# Designing a nanobody against 3-dehydroquinate dehydratase

The target is bacterial 3-dehydroquinate dehydratase: MTTTFLVIHGPNLNALGKRETDVYGNNTLDDINETISTFASKNNLELTFFQSNHEGEIVDTIHNIGSTVDGIIINPAAFTHTSVAIRDAIASTDTPTIEVHLSNIYSREEFRHHSYCAPVCLGQVSGLGINSYLAAIQGLLLHLTSH

The starting nanobody, numbered sequentially rather than by an antibody scheme: QVQLVESGGGLVQPGGSLRLSCVASGFTFGNWYNLGMGWFRQAPGKEREGLSRIIVNSSDTTSYSDSVKGRFTISRDNAKNTVYLQMNSLKPEDTAVYYCARLLSRGLSPEEAHYWGQGTQVTVSS

Every structure here, and every verdict on whether binding rises, falls or holds, is computed rather than measured.

## CDR3 and the target's N-terminus

Round 1 tries Ser105→Arg/Glu112→Ser in the binder's CDR3. Ser105 only grazes target Glu46, and Glu112 has no lasting target contact. Is this variant predicted to bind worse than the starting nanobody?

Result: No, better, and it becomes the parent sequence. Arg105 lies against target Met1, Thr4 and Glu46 and hydrogen-bonds to the Thr2 backbone. Binder Arg106 trades its salt bridge with Glu46 for a backbone hydrogen bond. Arginine's reach probably helps, though this round cannot separate the two substitutions.

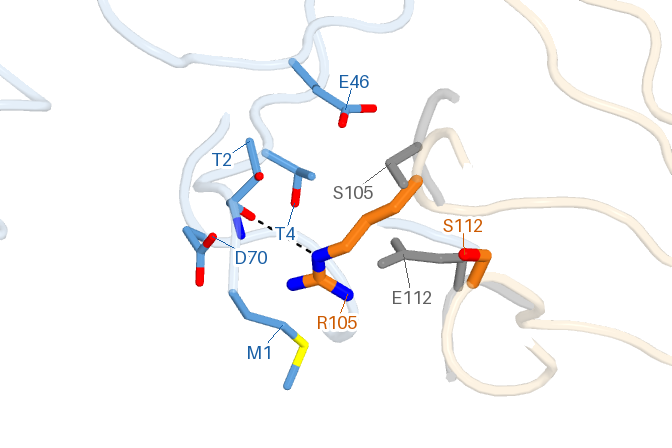
Ser105→Arg/Glu112→Ser with target Met1, Thr2, Thr4, Glu46 and Asp70, showing old side chains in gray, new ones in orange and target residues in blue. In every panel, a dashed line is a polar contact in that particular model; the text goes by what most predictions agree on, which may be fewer bonds.

Round 2 makes Ser58→Lys/Arg106→Ile. Ser58, in CDR2, brushes target Glu34, while Arg106 rests against Glu46 and shares a backbone hydrogen bond with it. Would the variant be expected to lose grip?

Result: Yes, its predicted grip loosens sharply, and the parent sequence stays. No reliable complex emerges. A branched hydrophobic residue may suit acidic Glu46 poorly, but Lys58 could also be responsible.

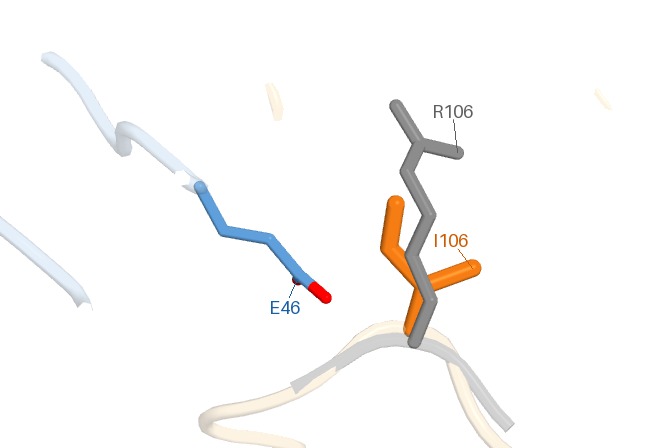
Arg106→Ile beside target Glu46, laid onto the parent's pose.

## CDR1 and the target strand around Phe49

Round 3 tests Trp32→Ile/Arg105→Leu. In CDR1, Trp32 covers a largely hydrophobic patch of target Leu6, Thr48, Phe49, Phe50, Thr61 and Ile65. Arg105 holds the target's N-terminus. In what direction, if any, does predicted binding move?

Result: Steeply downward, with no dependable binding mode, so neither substitution is kept. Losing the aromatic ring, arginine's polar tip or both could explain it.

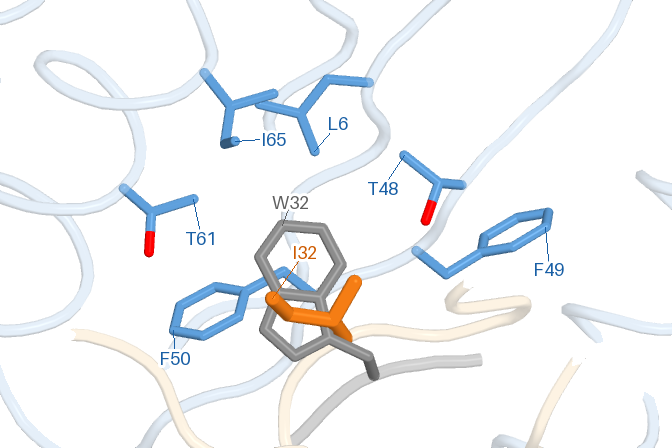
Trp32→Ile on the parent's pose, among target Leu6, Thr48, Phe49, Phe50, Thr61 and Ile65.

Round 4 introduces Asn31→Met/Tyr33→Phe. Asn31 touches target Phe50 and pairs backbones with Gln51. Tyr33 contacts target Asn33, Glu34 and Phe49, hydrogen-bonds to Glu34 and makes backbone bonds with Thr48 and Phe49. Is the variant a worse binder than the parent sequence?

Result: Yes, it is predicted to be far worse and is dropped. Its placement is uncertain, but both substitutions remove polar groups that may help seat CDR1.

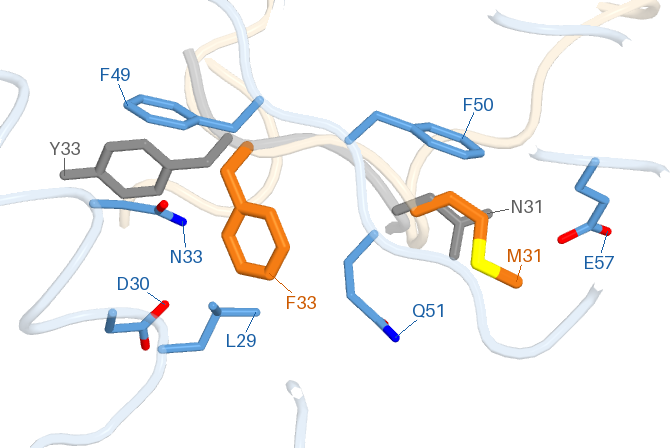
Asn31→Met/Tyr33→Phe with target residues including Asn33, Phe49, Phe50, Gln51 and Glu57.

Round 5 combines Trp32→Tyr/Arg105→Ala/His114→Asn. Trp32 occupies the hydrophobic patch, Arg105 meets the target's N-terminus, and His114 in CDR3 leans on target Thr68. If this variant were made, would it lose grip?

Result: Yes, a large loss is predicted, and the parent sequence stands. The variant finds no convincing fit. Tyrosine may bring a hydroxyl into nonpolar surroundings and alanine lacks arginine's reach, but neither effect is isolated.

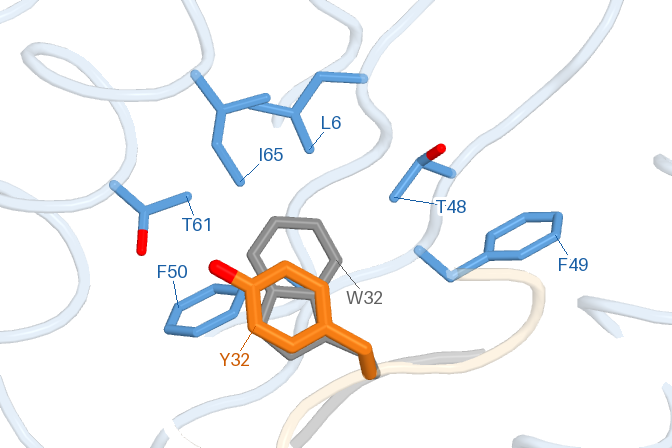
Trp32→Tyr with target Leu6, Thr48, Phe49, Phe50, Thr61 and Ile65.

Round 6 tries Tyr33→Leu/Asn34→His. Tyr33 spans the target's Phe49 strand and the helix bearing Glu34, while binder Asn34 hydrogen-bonds to the backbone of target Leu47. Which way, if at all, would binding move?

Result: Far downward in the prediction, so the pair is discarded. With no trustworthy structure, we can only infer that the new shapes disturb CDR1's alignment with the strand.

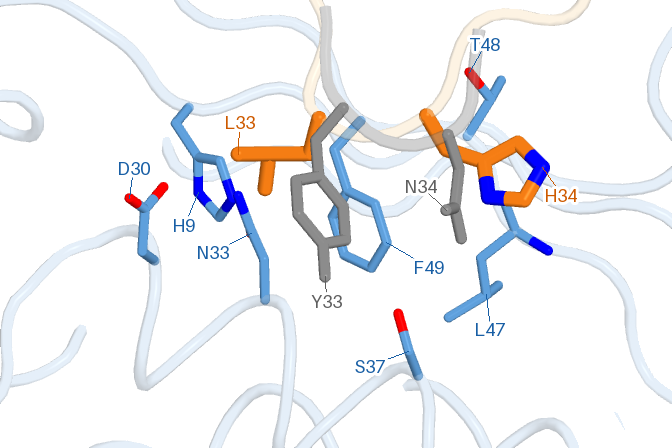
Tyr33→Leu/Asn34→His on the parent's pose, near target Asn33, Ser37, Leu47, Thr48 and Phe49.

Round 7 makes Tyr33→Asp/Arg105→Lys, replacing the ring beside target Glu34 and Phe49 and the arginine beside Met1, Thr4 and Glu46. Is predicted binding worse than the parent's?

Result: Yes, much worse, and the variant, which cannot be placed reliably, is set aside. Aspartate may be repelled by Glu34, while lysine keeps arginine's charge but not its hydrogen-bonding geometry.

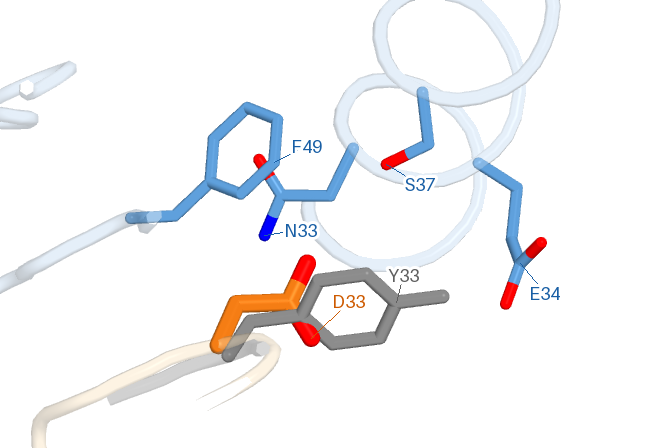
Tyr33→Asp on the parent's pose, with target Asn33, Glu34, Ser37 and Phe49.

Round 8 tests Asn34→Val/Arg105→Gln/His114→Asn. The old residues contact the target's Leu47 backbone, N-terminus and Thr68, respectively. Would the nanobody lose grip?

Result: Yes, its computed grip weakens greatly, and the parent sequence is retained. No clear binding mode remains. Valine cannot make side-chain hydrogen bonds and glutamine carries no charge, but the blame cannot be divided.

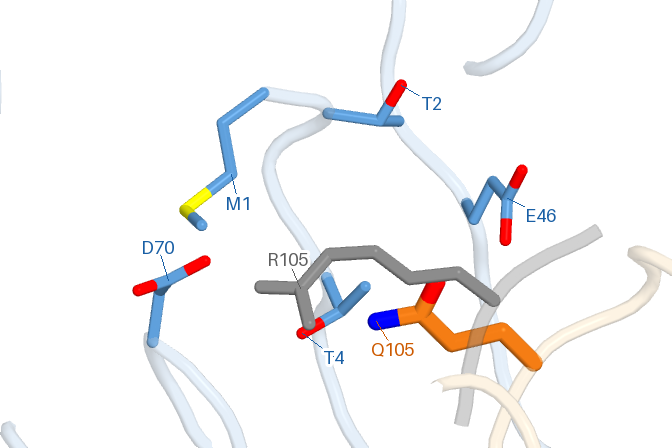
Arg105→Gln with target Met1, Thr2, Thr4, Glu46 and Asp70.

## CDR1 and CDR3 near the Ile65 helix

Round 9 combines Tyr33→Val/Arg102→Phe/Tyr115→Gln. Tyr33 meets target Asn33, Glu34 and Phe49. In CDR3, Arg102 rests on target Ile65, and Tyr115 hydrogen-bonds to the Asn64 backbone. In what direction, if any, does modelled binding shift?

Result: Downward, so the parent sequence stays. Val33 keeps its contact and backbone pairing with Phe49 but no longer reaches Asn33 or Glu34. Phe102 only skims Ile65, and Gln115 has no stable partner. Strand pairing thus seems to survive without tyrosine, while thinner helix contacts may explain the decline.

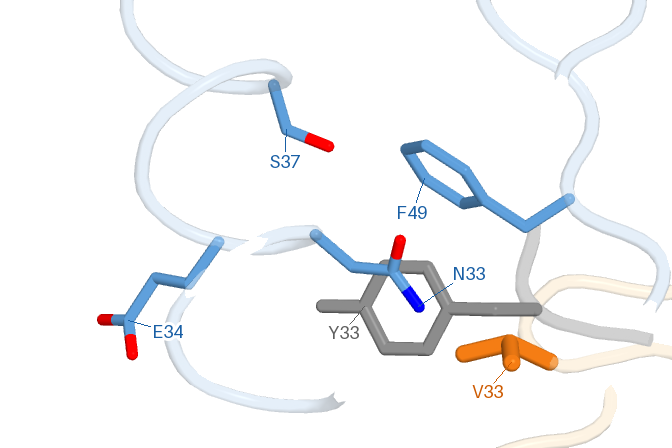
Tyr33→Val with target Asn33, Glu34, Ser37 and Phe49.

Round 10 introduces Trp32→Phe/Gly36→Ala/His114→Asp. Trp32 covers the hydrophobic patch, Gly36 in CDR1 has no regular target contact, and His114 touches target Thr68. Is this variant worse at binding than the parent sequence?

Result: No, it is predicted to be better and becomes the new parent. Phe32 covers a smaller area, target Thr48, Phe50 and Ile65. Ala36 stays off the interface, and Asp114 grazes Asn64 and Thr68. Binder Tyr33 loses its bond to Thr48, but Leu104 gains a backbone hydrogen bond to target Thr4, and Arg105 a salt bridge with Asp70. Together the substitutions may let CDR3 settle more favorably.

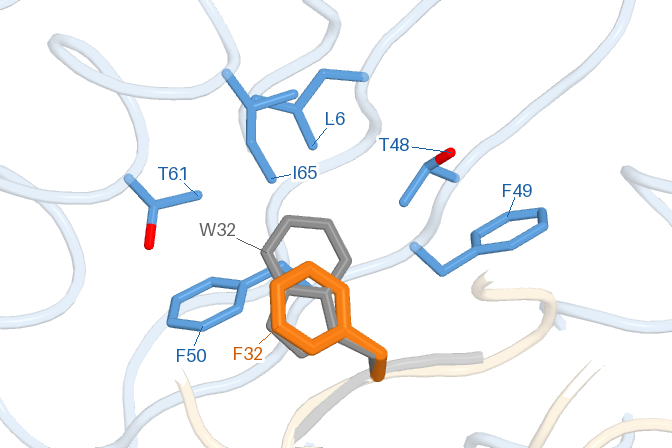
Trp32→Phe with target Leu6, Thr48, Phe49, Phe50, Thr61 and Ile65.

Round 11 makes Arg105→Gln alone. The arginine now touches target Met1, bonds to the Thr2 backbone and pairs with Asp70. Would this variant lose grip?

Result: Yes, its predicted grip loosens, so arginine stays. Gln105 keeps the Thr2 bond and touches Thr4, but the Asp70 salt bridge and binder Leu104's bond to Thr4 disappear. Binder Arg106 regains its salt bridge with Glu46, which apparently does not replace the charge at 105.

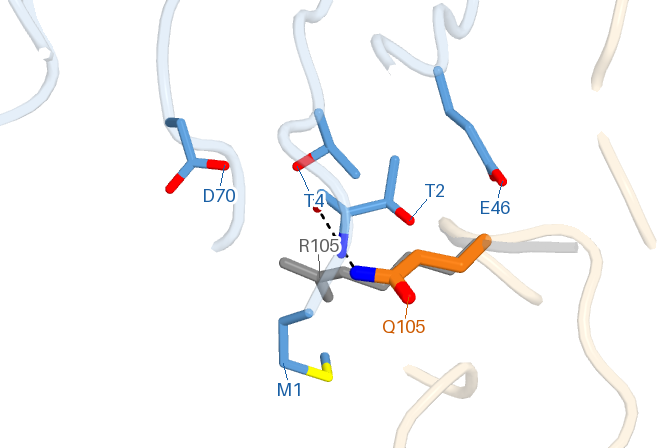
Arg105→Gln beside target Met1, Thr2, Thr4, Glu46 and Asp70.

## The CDR2 rim and the hydrophobic patch

Round 12 tries Thr61→Ser in the binder's CDR2, where the threonine has no persistent target contact. Which way, if any, does predicted binding move?

Result: Upward, and Ser61 joins the parent sequence. The serine makes no lasting contact either, so the contacts do not explain this gain.

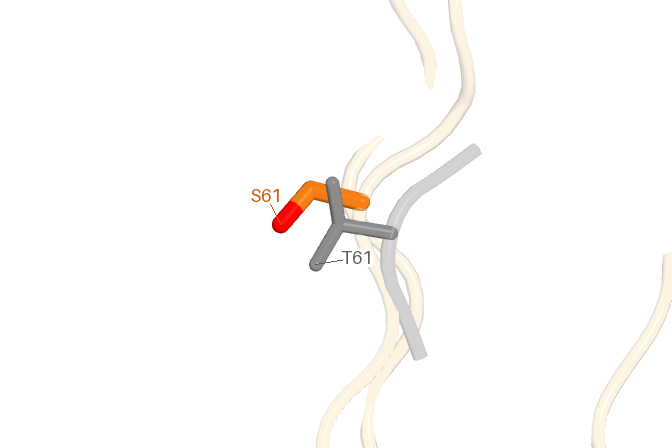
Binder Thr61→Ser, with no target residue near enough to draw.

Round 13 tests Phe32→Trp, at the ring that sits against target Thr48, Phe50 and Ile65. Is the variant predicted to bind worse than the parent sequence?

Result: Yes, worse, and phenylalanine remains. Tryptophan again reaches target Leu6 and Thr61, and binder Asn31 and Asn34 gain hydrogen bonds to the strand's backbone. However, binder Leu104 loses its bond to Thr4, and Glu111 its contact with Met1. The larger ring may enrich CDR1's contacts at CDR3's expense.

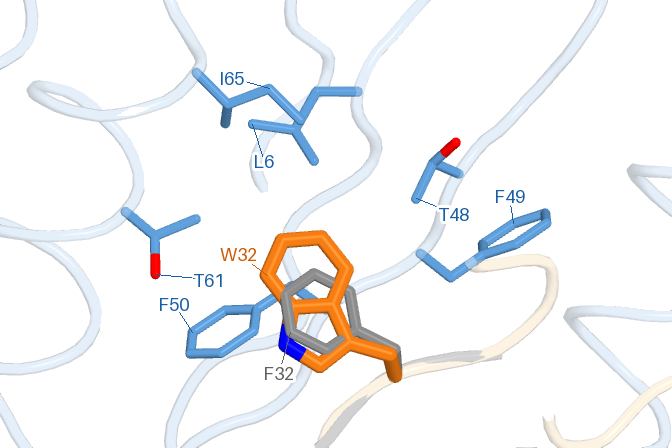
Phe32→Trp with target Leu6, Thr48, Phe49, Phe50, Thr61 and Ile65.

Round 14 makes Ser58→Gly/Gly107→Ala, in CDR2 and CDR3. Neither old residue consistently touches the target. If the variant were made, would it lose grip?

Result: No, its predicted grip tightens, and both substitutions are carried forward. Neither new residue engages the target, so contacts offer no explanation. Altered loop flexibility is one possibility.

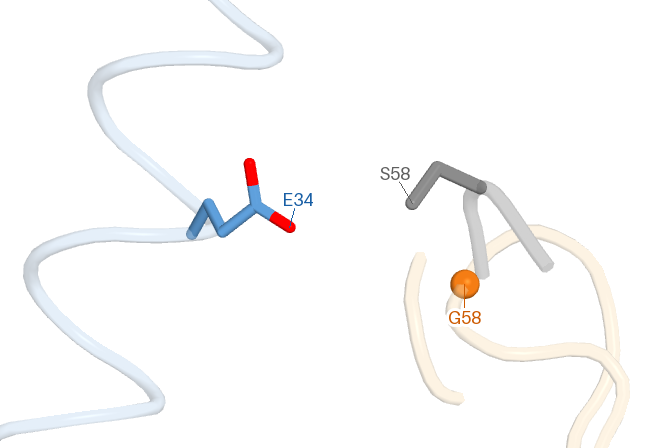
Ser58→Gly with target Glu34.

## Polar contacts of CDR3 and CDR1

Round 15 introduces Asp114→Pro, where the aspartate lightly brushes target Asn64, Ile65 and Thr68. In what direction, if any, would binding move?

Result: Sharply downward in the prediction, so Asp114 stays. Pro114 rests on Thr68, and binder Tyr115 regains its bond to the Asn64 backbone. Yet CDR3 loses the links from Arg102 to target Asn64, Leu104 to Thr4 and Arg105 to Asp70. Proline's constrained backbone probably reshapes the loop.

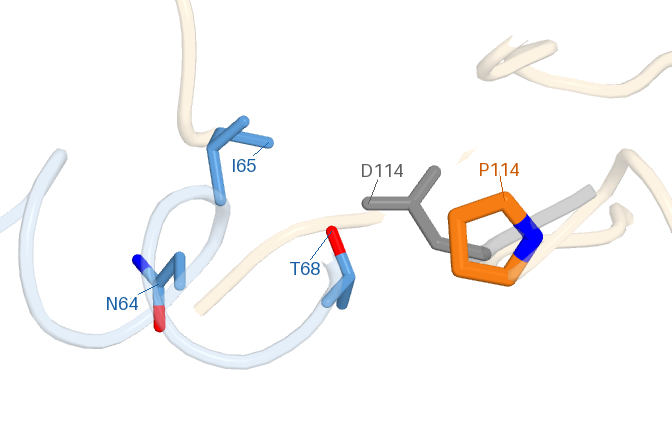
Asp114→Pro with target Asn64, Ile65 and Thr68.

Round 16 tries Asn31→Met/Asn34→Thr. Asn31 touches target Phe50, pairs backbones with Gln51 and now hydrogen-bonds to Glu57, while Asn34 bonds to target Ser37. Is the variant expected to bind worse than the parent sequence?

Result: Yes, far worse, with no credible complex, and it is dropped. Every variant replacing either asparagine fares badly, suggesting that their amides matter, although neither is ever changed alone.

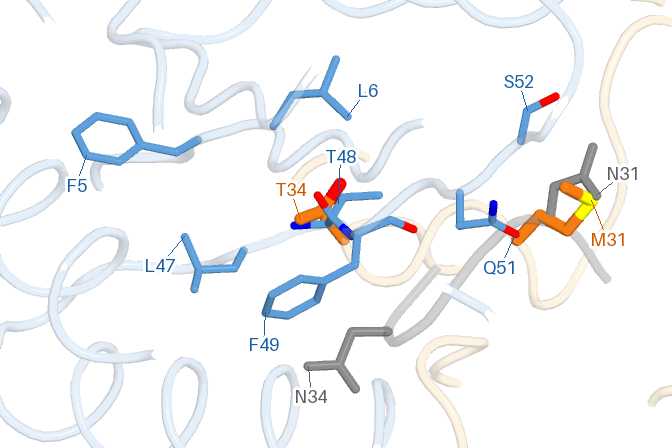
Asn31→Met/Asn34→Thr on the parent's pose, with target residues including Leu47, Thr48, Phe49 and Gln51.

Round 17 makes Arg105→Ser. Arg105 lies along target Met1 and Thr4, bonds to the Thr2 backbone and forms the Asp70 salt bridge. Would the nanobody lose grip?

Result: Yes, its modelled grip loosens greatly, and arginine is kept. Ser105 touches only target Glu46, and the bonds from binder Asn34 to Ser37 and Leu104 to Thr4 vanish. Together with the glutamine result, this suggests that both length and charge count.

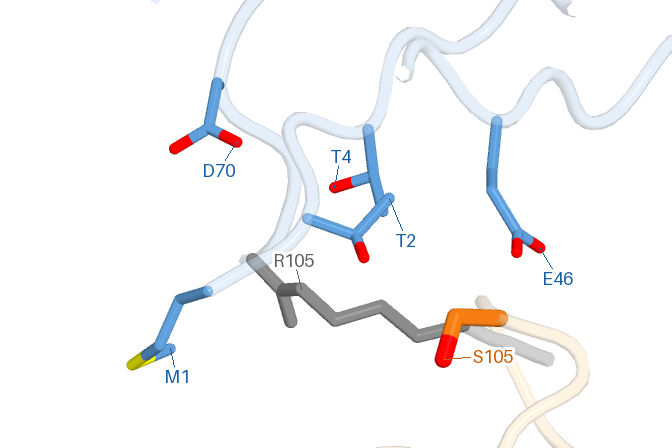
Arg105→Ser with target Met1, Thr2, Thr4, Glu46 and Asp70.

## The interface as a whole

The best design comes from round 14 and carries Trp32→Phe/Gly36→Ala/Ser58→Gly/Thr61→Ser/Ser105→Arg/Gly107→Ala/Glu112→Ser/His114→Asp. Its interface is confidently modelled, and it is predicted to bind far better than the starting nanobody.

Its sequence: QVQLVESGGGLVQPGGSLRLSCVASGFTFGNFYNLAMGWFRQAPGKEREGLSRIIVNGSDSTSYSDSVKGRFTISRDNAKNTVYLQMNSLKPEDTAVYYCARLLRRALSPESADYWGQGTQVTVSS

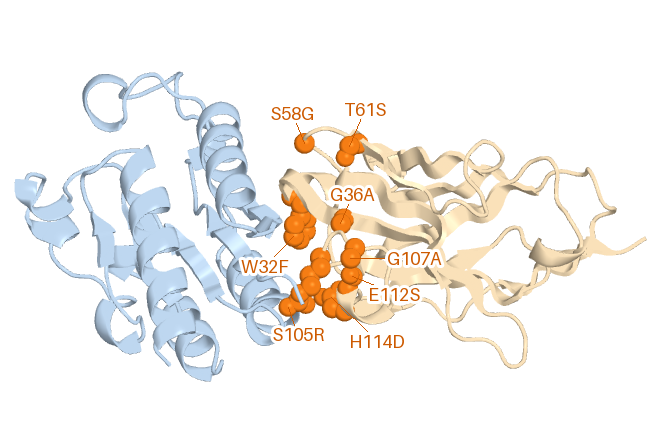
The whole final complex, with the target in pale blue, the binder in pale orange and side chains that differ from the start as orange spheres.

Against this target, the predictions favor a CDR1 whose backbone pairs with target Gln51 and Phe49 through positions 31 and 33. Position 32 does better with phenylalanine than tryptophan against target Thr48, Phe50 and Ile65. Asn31 and Asn34 offer amides to target Glu57 and Ser37, and Tyr33 lays a ring against target Asn33 and Phe49, though the case for these three rests on combined substitutions.

In CDR3, the clearest preference is for arginine at 105, long enough to follow the target's N-terminus and charged to pair with Asp70. Around it, Arg102 meets target Asn64 and Ile65, Arg106 meets Glu46, and Leu104 makes the backbone bond to Thr4 that several poorer variants lose. The predictions argue against short or neutral residues at 105, proline at 114, stripping CDR1 of its rings and amides, and adding local contacts at the cost of CDR3's hold on the target.